Side-chain replacements in a minibinder against NusB

The target is NusB from Parachlamydiaceae, a bacterial transcription antitermination protein.

Target sequence: MALSPQKFREMVFQILYSKDVGNPTEDVMLELMMGELAVSKKNVRMANEKVQQVRDKMNEIDKQISSVSTSYDFDRIQTVTKNILRLGVFELFYDDAIPSKVAITEAMRIARKFGTPESATFVNAVLDNLYKSSIGQTVDLKSIENQNALLLQSEEQAKKAALEAIESNKNSTSPEDE

Starting minibinder, 69 residues: MITPEQVEELLEKAKKDPKAAKIALIALESLFLEDGKPNKEYEEVLELIKGYSPEEIFFLILKAIEENS

Backbone model:
Amino acid sequence: MALSPQKFREMVFQILYSKDVGNPTEDVMLELMMGELAVSKKNVRMANEKVQQVRDKMNEIDKQISSVSTSYDFDRIQTVTKNILRLGVFELFYDDAIPSKVAITEAMRIARKFGTPESATFVNAVLDNLYKSSIGQTVDLKSIENQNALLLQSEEQAKKAALEAIESNKNSTSPEDE
Amino acid sequence: MITPEQVEELLEKAKKDPKAAKIALIALESLFLEDGKPNKEYEEVLELIKGYSPEEIFFLILKAIEENS
């Protein structure tokens, strides 16, 4: 099974996410991904190799992301957004095969797919700012602060919506396994 | 205060609707993760009662998002 570059990048993101929230072995990741995604063992191993490259640079990458603005807290960024940023920064600065525009565009695409429009806008603001800084251009810290505020608001709204959906379905919940 | 049954319901809704899957991801991260790692509520609710590992439950949500995208 041949994977597009886009699907491969999504697999890399999914493994990064899984390793951030837990500590799965390679065998656990193979079982999860092959069982759920109809991908080959070779595909998963190749994606995991790139994940390891990203994680080898993760302290440097996290410092770069957190340094973009003093008014947001890296530790409060949701895990989905954080790992999209990590992959984006890696491709932007540490993967010579990826043009800068592709790294930013693909990070936005993944953020729209697995996150929200607000997370995609925030991801773009952070990556574009890091790129501009790296080539000596003026950065727009106010834009990042504004996008972070919109993202946090949208996340709080999503949390409230999920809790409301649970309350409206109370009578339909069944303890089938107990 | 979310129960294992409520988590299962969020997962079932996520399978049917990509918007619900994204909402579930955000809510579960907010409720069960602190700085990207399982918090005390995760351990008391999900790990102890259902035996879900963090990589299992969150991977299932990511899969649901991908299937419905």

The site is mostly helical. Binder helix 4 lies across a largely nonpolar patch formed by target Tyr17, Val21, Leu32, Met33 and Leu37, and extends to target Phe114. Binder helix 2 meets the target segment from Gln78 to Val80, and helices 1 and 2 together cover the target helix that carries Ala158, Ala162 and Ile166.

Every structure and outcome here reflects a computed view of the interface, and none comes from a lab measurement. Each mutant is made from the best design so far, called the parent, and compared with it.

Glu55Asp with Ile65Phe greatly weakens predicted binding to the target. In the parent, Glu55 rests against target Ser18 and Pro24, while Ile65, further along helix 4, touches target Phe114. The mutant cannot be placed reliably on the target, so its contacts are unknown. Aspartate holds its charge closer to the backbone and phenylalanine needs more room than isoleucine, and either could be responsible. Neither is kept.

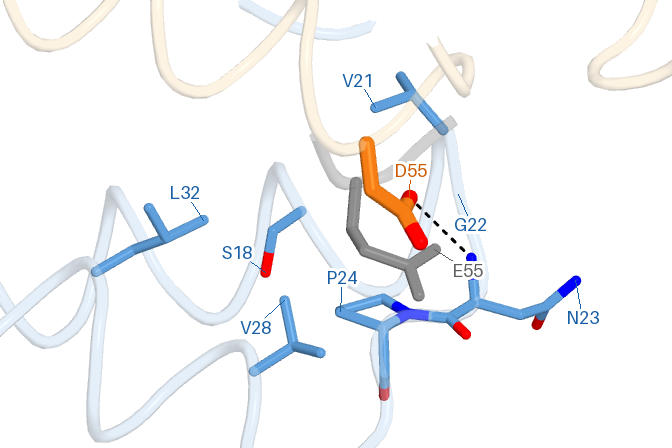
Glu55Asp, with the old side chain in gray, the new one in orange and target residues, including Ser18, Val21 and Pro24, in blue. Dashes in these pictures mark polar contacts in a single prediction; the discussion ignores those that don't recur across predictions.

The Phe58Leu mutant is compared with the parent, and its predicted binding is judged worse. Phe58, in helix 4, lies against target Tyr17 and Val21, and with leucine there the complex has no dependable arrangement. The smaller side chain may cover this patch too thinly given its present neighbors in the binder. The parent stays.

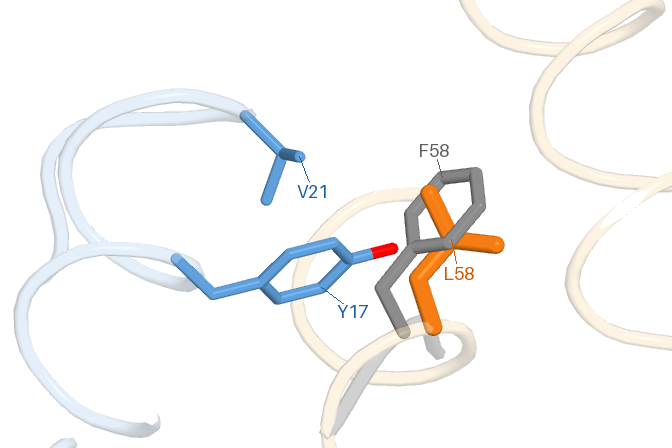
Phe58Leu beside target Tyr17 and Val21.

Following Lys13Leu and Ile23Glu, the complex shows improved predicted binding. In helix 1, Lys13 donates a hydrogen bond to the backbone of target Ala165, whereas Leu13 sits against target Ala162 and Ala165. In helix 2, position 23 keeps its contact with target Ala158 and shifts from Ala162 to Ala161. Binder Ala27 and Leu33 also gain contact with target Lys159 and Val21, respectively, while binder Glu9 loses its hydrogen bond to target Asn169. Leucine plausibly suits this alanine-rich face, though the two replacements cannot be credited separately. Both are carried forward.

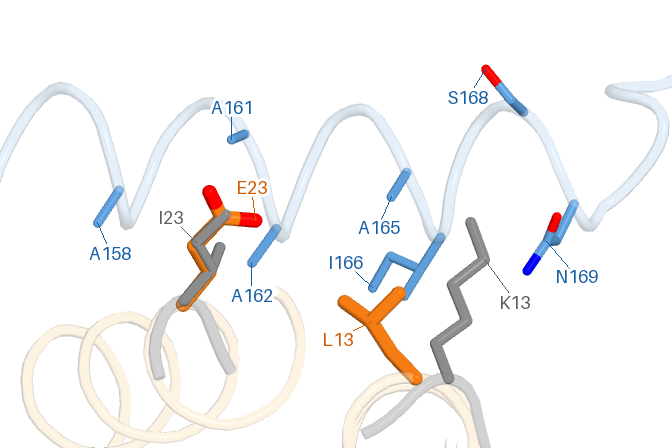
Lys13Leu and Ile23Glu along target Ala158, Ala161, Ala162 and Ala165.

Pro38Phe with Lys63Arg leaves predicted binding essentially unchanged. Loop position 38 only grazes target Val21 with either side chain. In helix 4, Lys63 forms a salt bridge with target Glu36, while Arg63 instead hydrogen bonds to the backbone of target Leu32 and Met33. Binder Lys37 also loses its salt bridge and hydrogen bond to target Asp20. The gains and losses may roughly cancel, and the parent is retained.

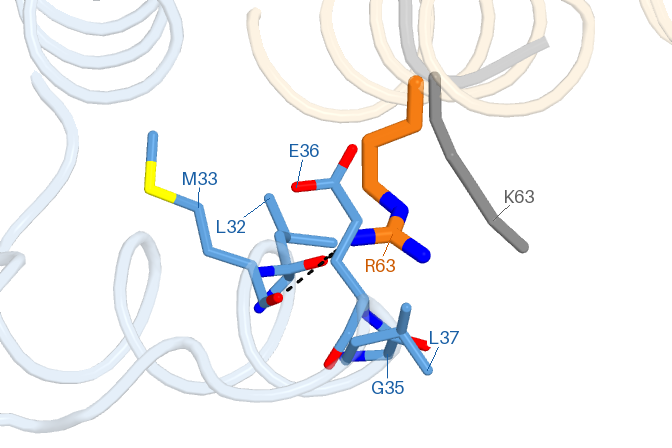
Lys63Arg near target Leu32, Met33 and Glu36.

Set against the parent, the mutant with Glu23Ile and Phe59Lys is predicted to bind far worse. Glu23 touches target Ala158 and Ala161, and Phe59, in helix 4, nestles among target Leu32, Met33, Glu36 and Leu37. No trustworthy placement emerges for the mutant. Putting a charge into that mostly hydrophobic pocket is the likelier cause, since the starting design does dock with Ile23. Both replacements are dropped.

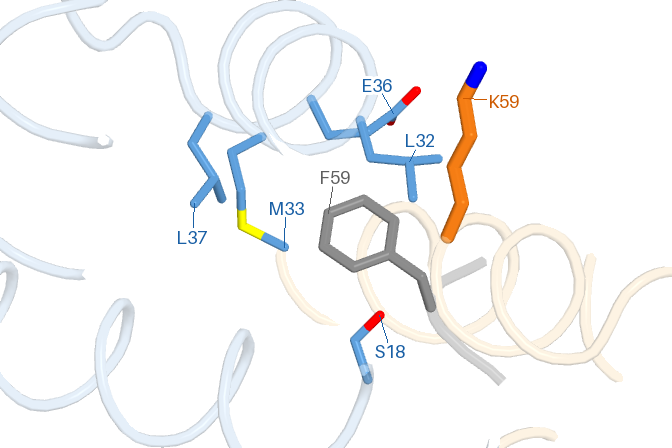
Phe59Lys among target Leu32, Met33, Glu36 and Leu37.

Following Glu55Val and Phe58Leu, the modelled complex shows improved binding. Where Glu55 meets target Ser18 and Pro24, Val55 contacts target Val21, Gly22, Pro24 and Leu32. Leu58 keeps the phenylalanine's contacts with target Tyr17 and Val21 and adds Ser18. Binder Leu25 meanwhile trades target Val80 for Tyr17 and Phe114. Phe58Leu alone fares worse in the starting design, so either valine outweighs its cost or leucine fits better in the altered binder. This mutant becomes the parent.

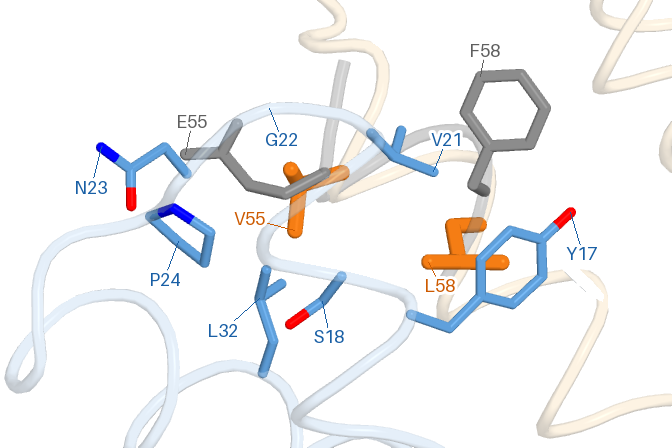
Glu55Val and Phe58Leu with target Tyr17, Ser18, Val21, Pro24 and Leu32.

Leu33Phe strengthens predicted binding to the target. Leu33, in the loop after helix 2, leans on target Thr79. Phe33 keeps that contact and also reaches target Asp20 and Val21, and the adjacent binder Phe32 now meets Val21 too. The broad ring appears to bridge two parts of the site, which may more than repay the loss of a hydrogen bond between binder Glu29 and the backbone of target Val80. Phe33 is carried forward.

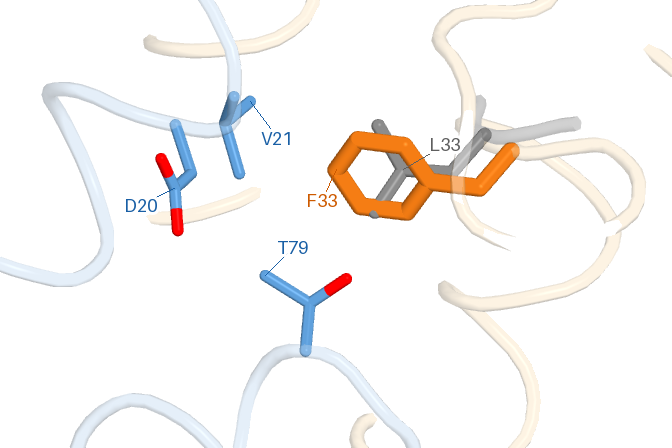
Leu33Phe beside target Asp20, Val21 and Thr79.

The mutant with Glu23Ile and Ile26Tyr is judged far worse than the parent in predicted binding. Position 23 moves from target Ala158 to Ala161 and Ala162. Ile26, also in helix 2, fits against target Gly115, Glu155 and Ala158 while its backbone hydrogen bonds to target Gln78. Tyr26 touches more of the target, including Val80 and Thr116, but that bond is gone, as are distant contacts made by binder Ile2, Leu13 and Val55. The bulky ring may shift the whole binder, although losing Glu23 could also matter. Neither replacement is kept.

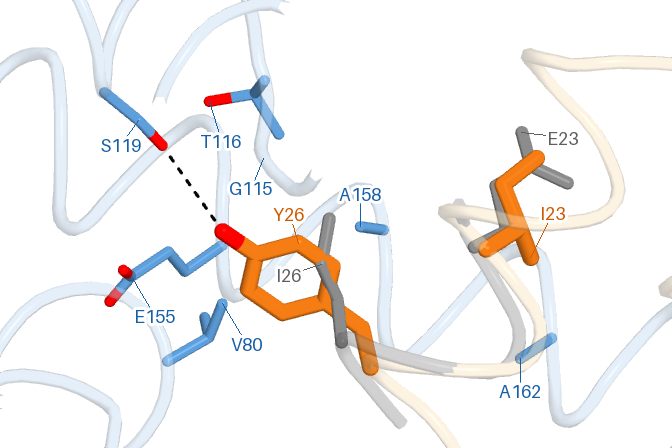
Glu23Ile and Ile26Tyr with target Val80, Gly115, Glu155, Ala158 and Ala162.

Following Ala27Leu, the complex shows severely impaired predicted binding. Ala27, in helix 2, only brushes target Lys159 and Ala162. Leu27 presses against both and reaches target Leu163, but binder Ile2 loses Leu163 and binder Leu13 loses Ala162. The larger side chain seems to gain its contacts by displacing its neighbors. Alanine stays.

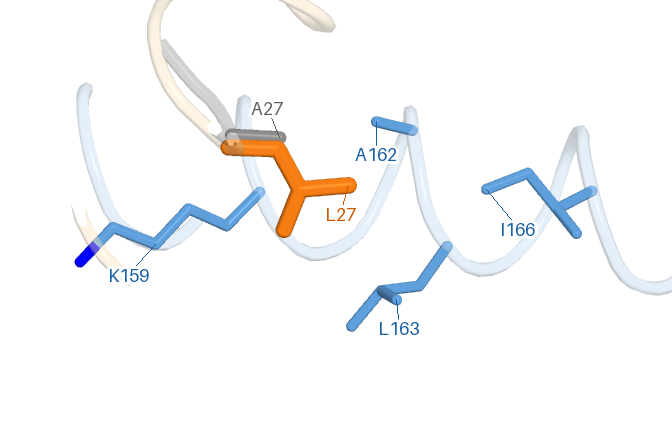
Ala27Leu facing target Lys159, Ala162, Leu163 and Ile166.

Val55Asp with Leu60Asn sharply weakens computed binding. Asp55 retains target Pro24 but gives up the valine's contacts with Val21, Gly22 and Leu32. Position 60, also in helix 4, hardly reaches target Glu36 before or after. Both mutants containing Asp55 fare badly, which suggests that a short, charged side chain is ill suited to this nonpolar spot, though neither tests it alone. The parent is retained.

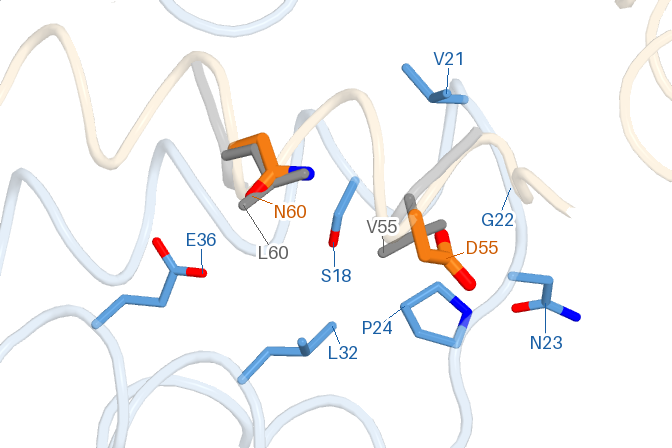
Val55Asp and Leu60Asn with target Val21, Pro24, Leu32 and Glu36.

Compared with the parent, the mutant with Phe33Ile and Glu66Lys is expected to bind far worse. Ile33 still touches target Val21 and Thr79 but lacks the ring's contact with Asp20. In helix 4, Glu66 forms salt bridges with target Lys7 and Lys113, despite lying near target Glu10. Lys66 exchanges these for a hydrogen bond to the backbone of target Leu37. Reversing the charge near the lysines probably costs more than relieving the repulsion from Glu10 gains, and the smaller residue at 33 may add to the loss. Both are dropped.

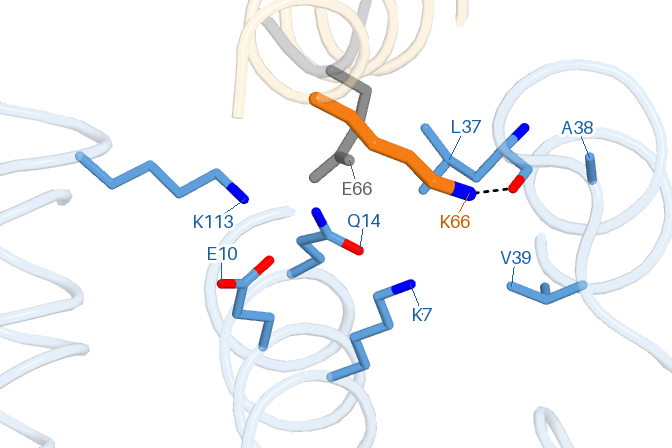
Glu66Lys with target Lys7, Glu10, Leu37 and Lys113.

Following Glu29Gln, the modelled complex shows much poorer binding. Glu29, in helix 2, lies against target Gln78 and hydrogen bonds to both the side chain and backbone of target Thr79. Gln29 keeps the backbone bond and adds others to target Tyr17, Gln78 and the Val80 backbone. The bond to the Thr79 side chain disappears, as does the one from the binder Ile26 backbone to target Gln78. These contacts do not explain so large a drop, but a charged carboxylate may be a better partner for backbone NH groups than a neutral amide is. Glutamate stays.

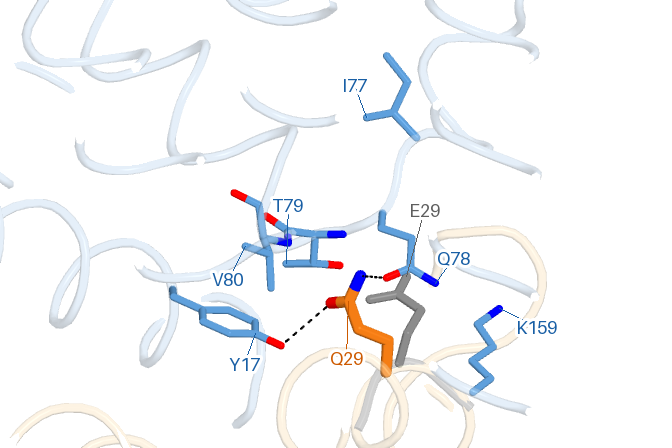
Glu29Gln beside target Tyr17, Gln78, Thr79 and Val80.

Leu25Tyr with Glu29Tyr greatly weakens predicted binding. In the parent's helix 2, Leu25 contacts target Tyr17 and Phe114, and Glu29 holds target Thr79. The mutant finds no convincing position on the target. Two large rings may overcrowd this face, and the carboxylate is again missing. Neither replacement is kept.

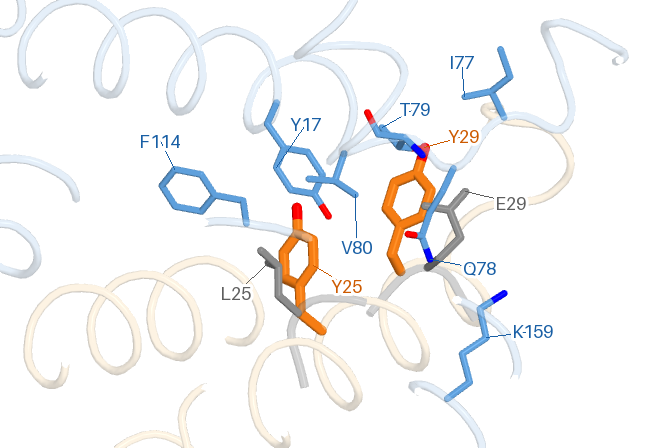
Leu25Tyr and Glu29Tyr, laid onto the parent's pose, with target Tyr17, Gln78, Thr79, Val80 and Phe114.

The mutant with Leu58Ile and Phe59Ile is weighed against the parent, and its predicted binding is far worse. Ile58 keeps target Tyr17 and Val21 but loses Ser18. Ile59 keeps target Leu32 and Glu36 but loses Ser18, Met33 and Leu37. Hydrophobicity alone seems insufficient here, as isoleucine branches close to the backbone and cannot fill the same space as leucine or a ring. The parent stays.

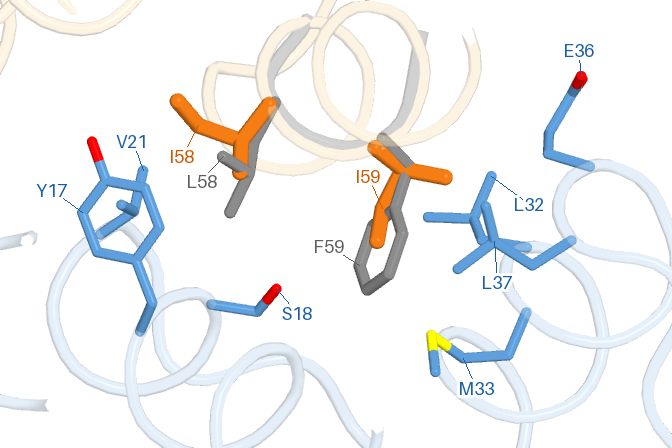
Leu58Ile and Phe59Ile with target Tyr17, Ser18, Val21, Leu32, Met33 and Leu37.

Following Phe59Tyr, the complex shows strongly impaired predicted binding. Tyr59 preserves the ring's contacts with target Ser18, Leu32, Met33 and Leu37, loses Glu36, and adds a hydrogen bond to Ser18. That bond may not repay the cost of taking a hydroxyl out of water and fitting it into a snug, mostly nonpolar pocket. Phenylalanine is retained.

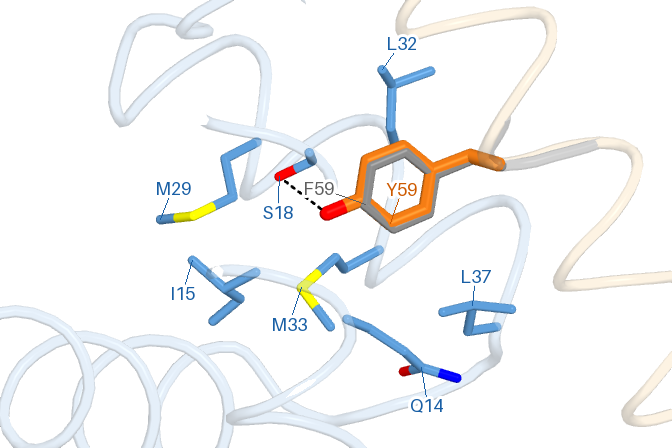
Phe59Tyr among target Ser18, Leu32, Met33 and Leu37.

Glu29Asn with Ser69Asp weakens computed binding by a wide margin. Asn29 hydrogen bonds to target Tyr17 and the Thr79 backbone but loses the Thr79 side chain, and the bond from binder Ile26 to target Gln78 again disappears. At the binder's C terminus, Ser69 scarcely meets target Lys113, whereas Asp69 forms a salt bridge with it. A terminal salt bridge probably cannot make up for a shorter, uncharged residue at 29. Both replacements are dropped.

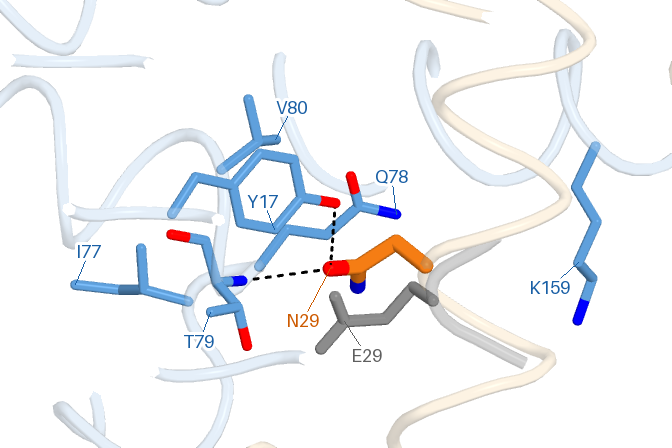
Glu29Asn beside target Tyr17, Gln78, Thr79 and Val80.

The best design overall carries Lys13Leu, Ile23Glu, Leu33Phe, Glu55Val and Phe58Leu. It is predicted to bind far better than the starting design, and its interface is modelled with confidence.

Final sequence: MITPEQVEELLELAKKDPKAAKEALIALESLFFEDGKPNKEYEEVLELIKGYSPVEILFLILKAIEENS

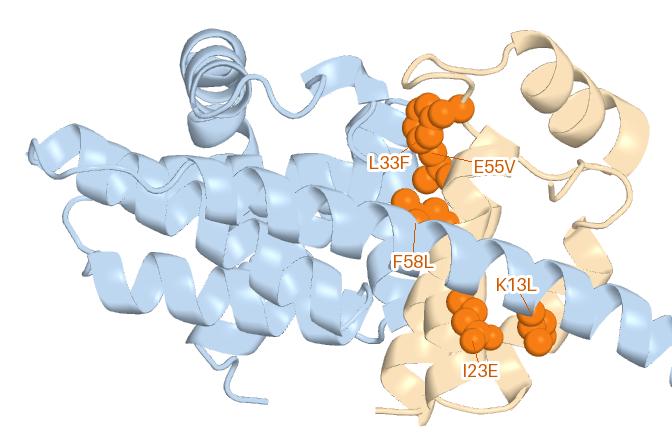
The whole final complex, with the target in pale blue, the binder in pale orange and the side chains that differ from the start as orange spheres.

Against this target, the predictions favor a closely fitted nonpolar face on binder helix 4. That means phenylalanine at 59 in the pocket formed by target Leu32, Met33 and Leu37, and valine at 55 paired with leucine at 58 over target Val21. They also favor phenylalanine at loop position 33, spanning target Val21 and Thr79, and the combination of leucine at 13 and glutamate at 23 along the target's alanine-rich helix. The clearest polar preference is glutamate at 29, bonded to target Thr79, where even glutamine does far worse. Glutamate at 66, between target Lys7 and Lys113, also appears useful, though that evidence comes from a double mutant.

The predictions disfavor leucine in place of the small alanine at 27 and a hydroxyl on the ring at 59. Less directly, paired replacements argue against tyrosine at 26, aspartate at 55, lysine or isoleucine at 59, and lysine at 66. Extra contacts or hydrogen bonds do not by themselves improve predicted binding, so a new side chain has to be weighed against the interactions it displaces.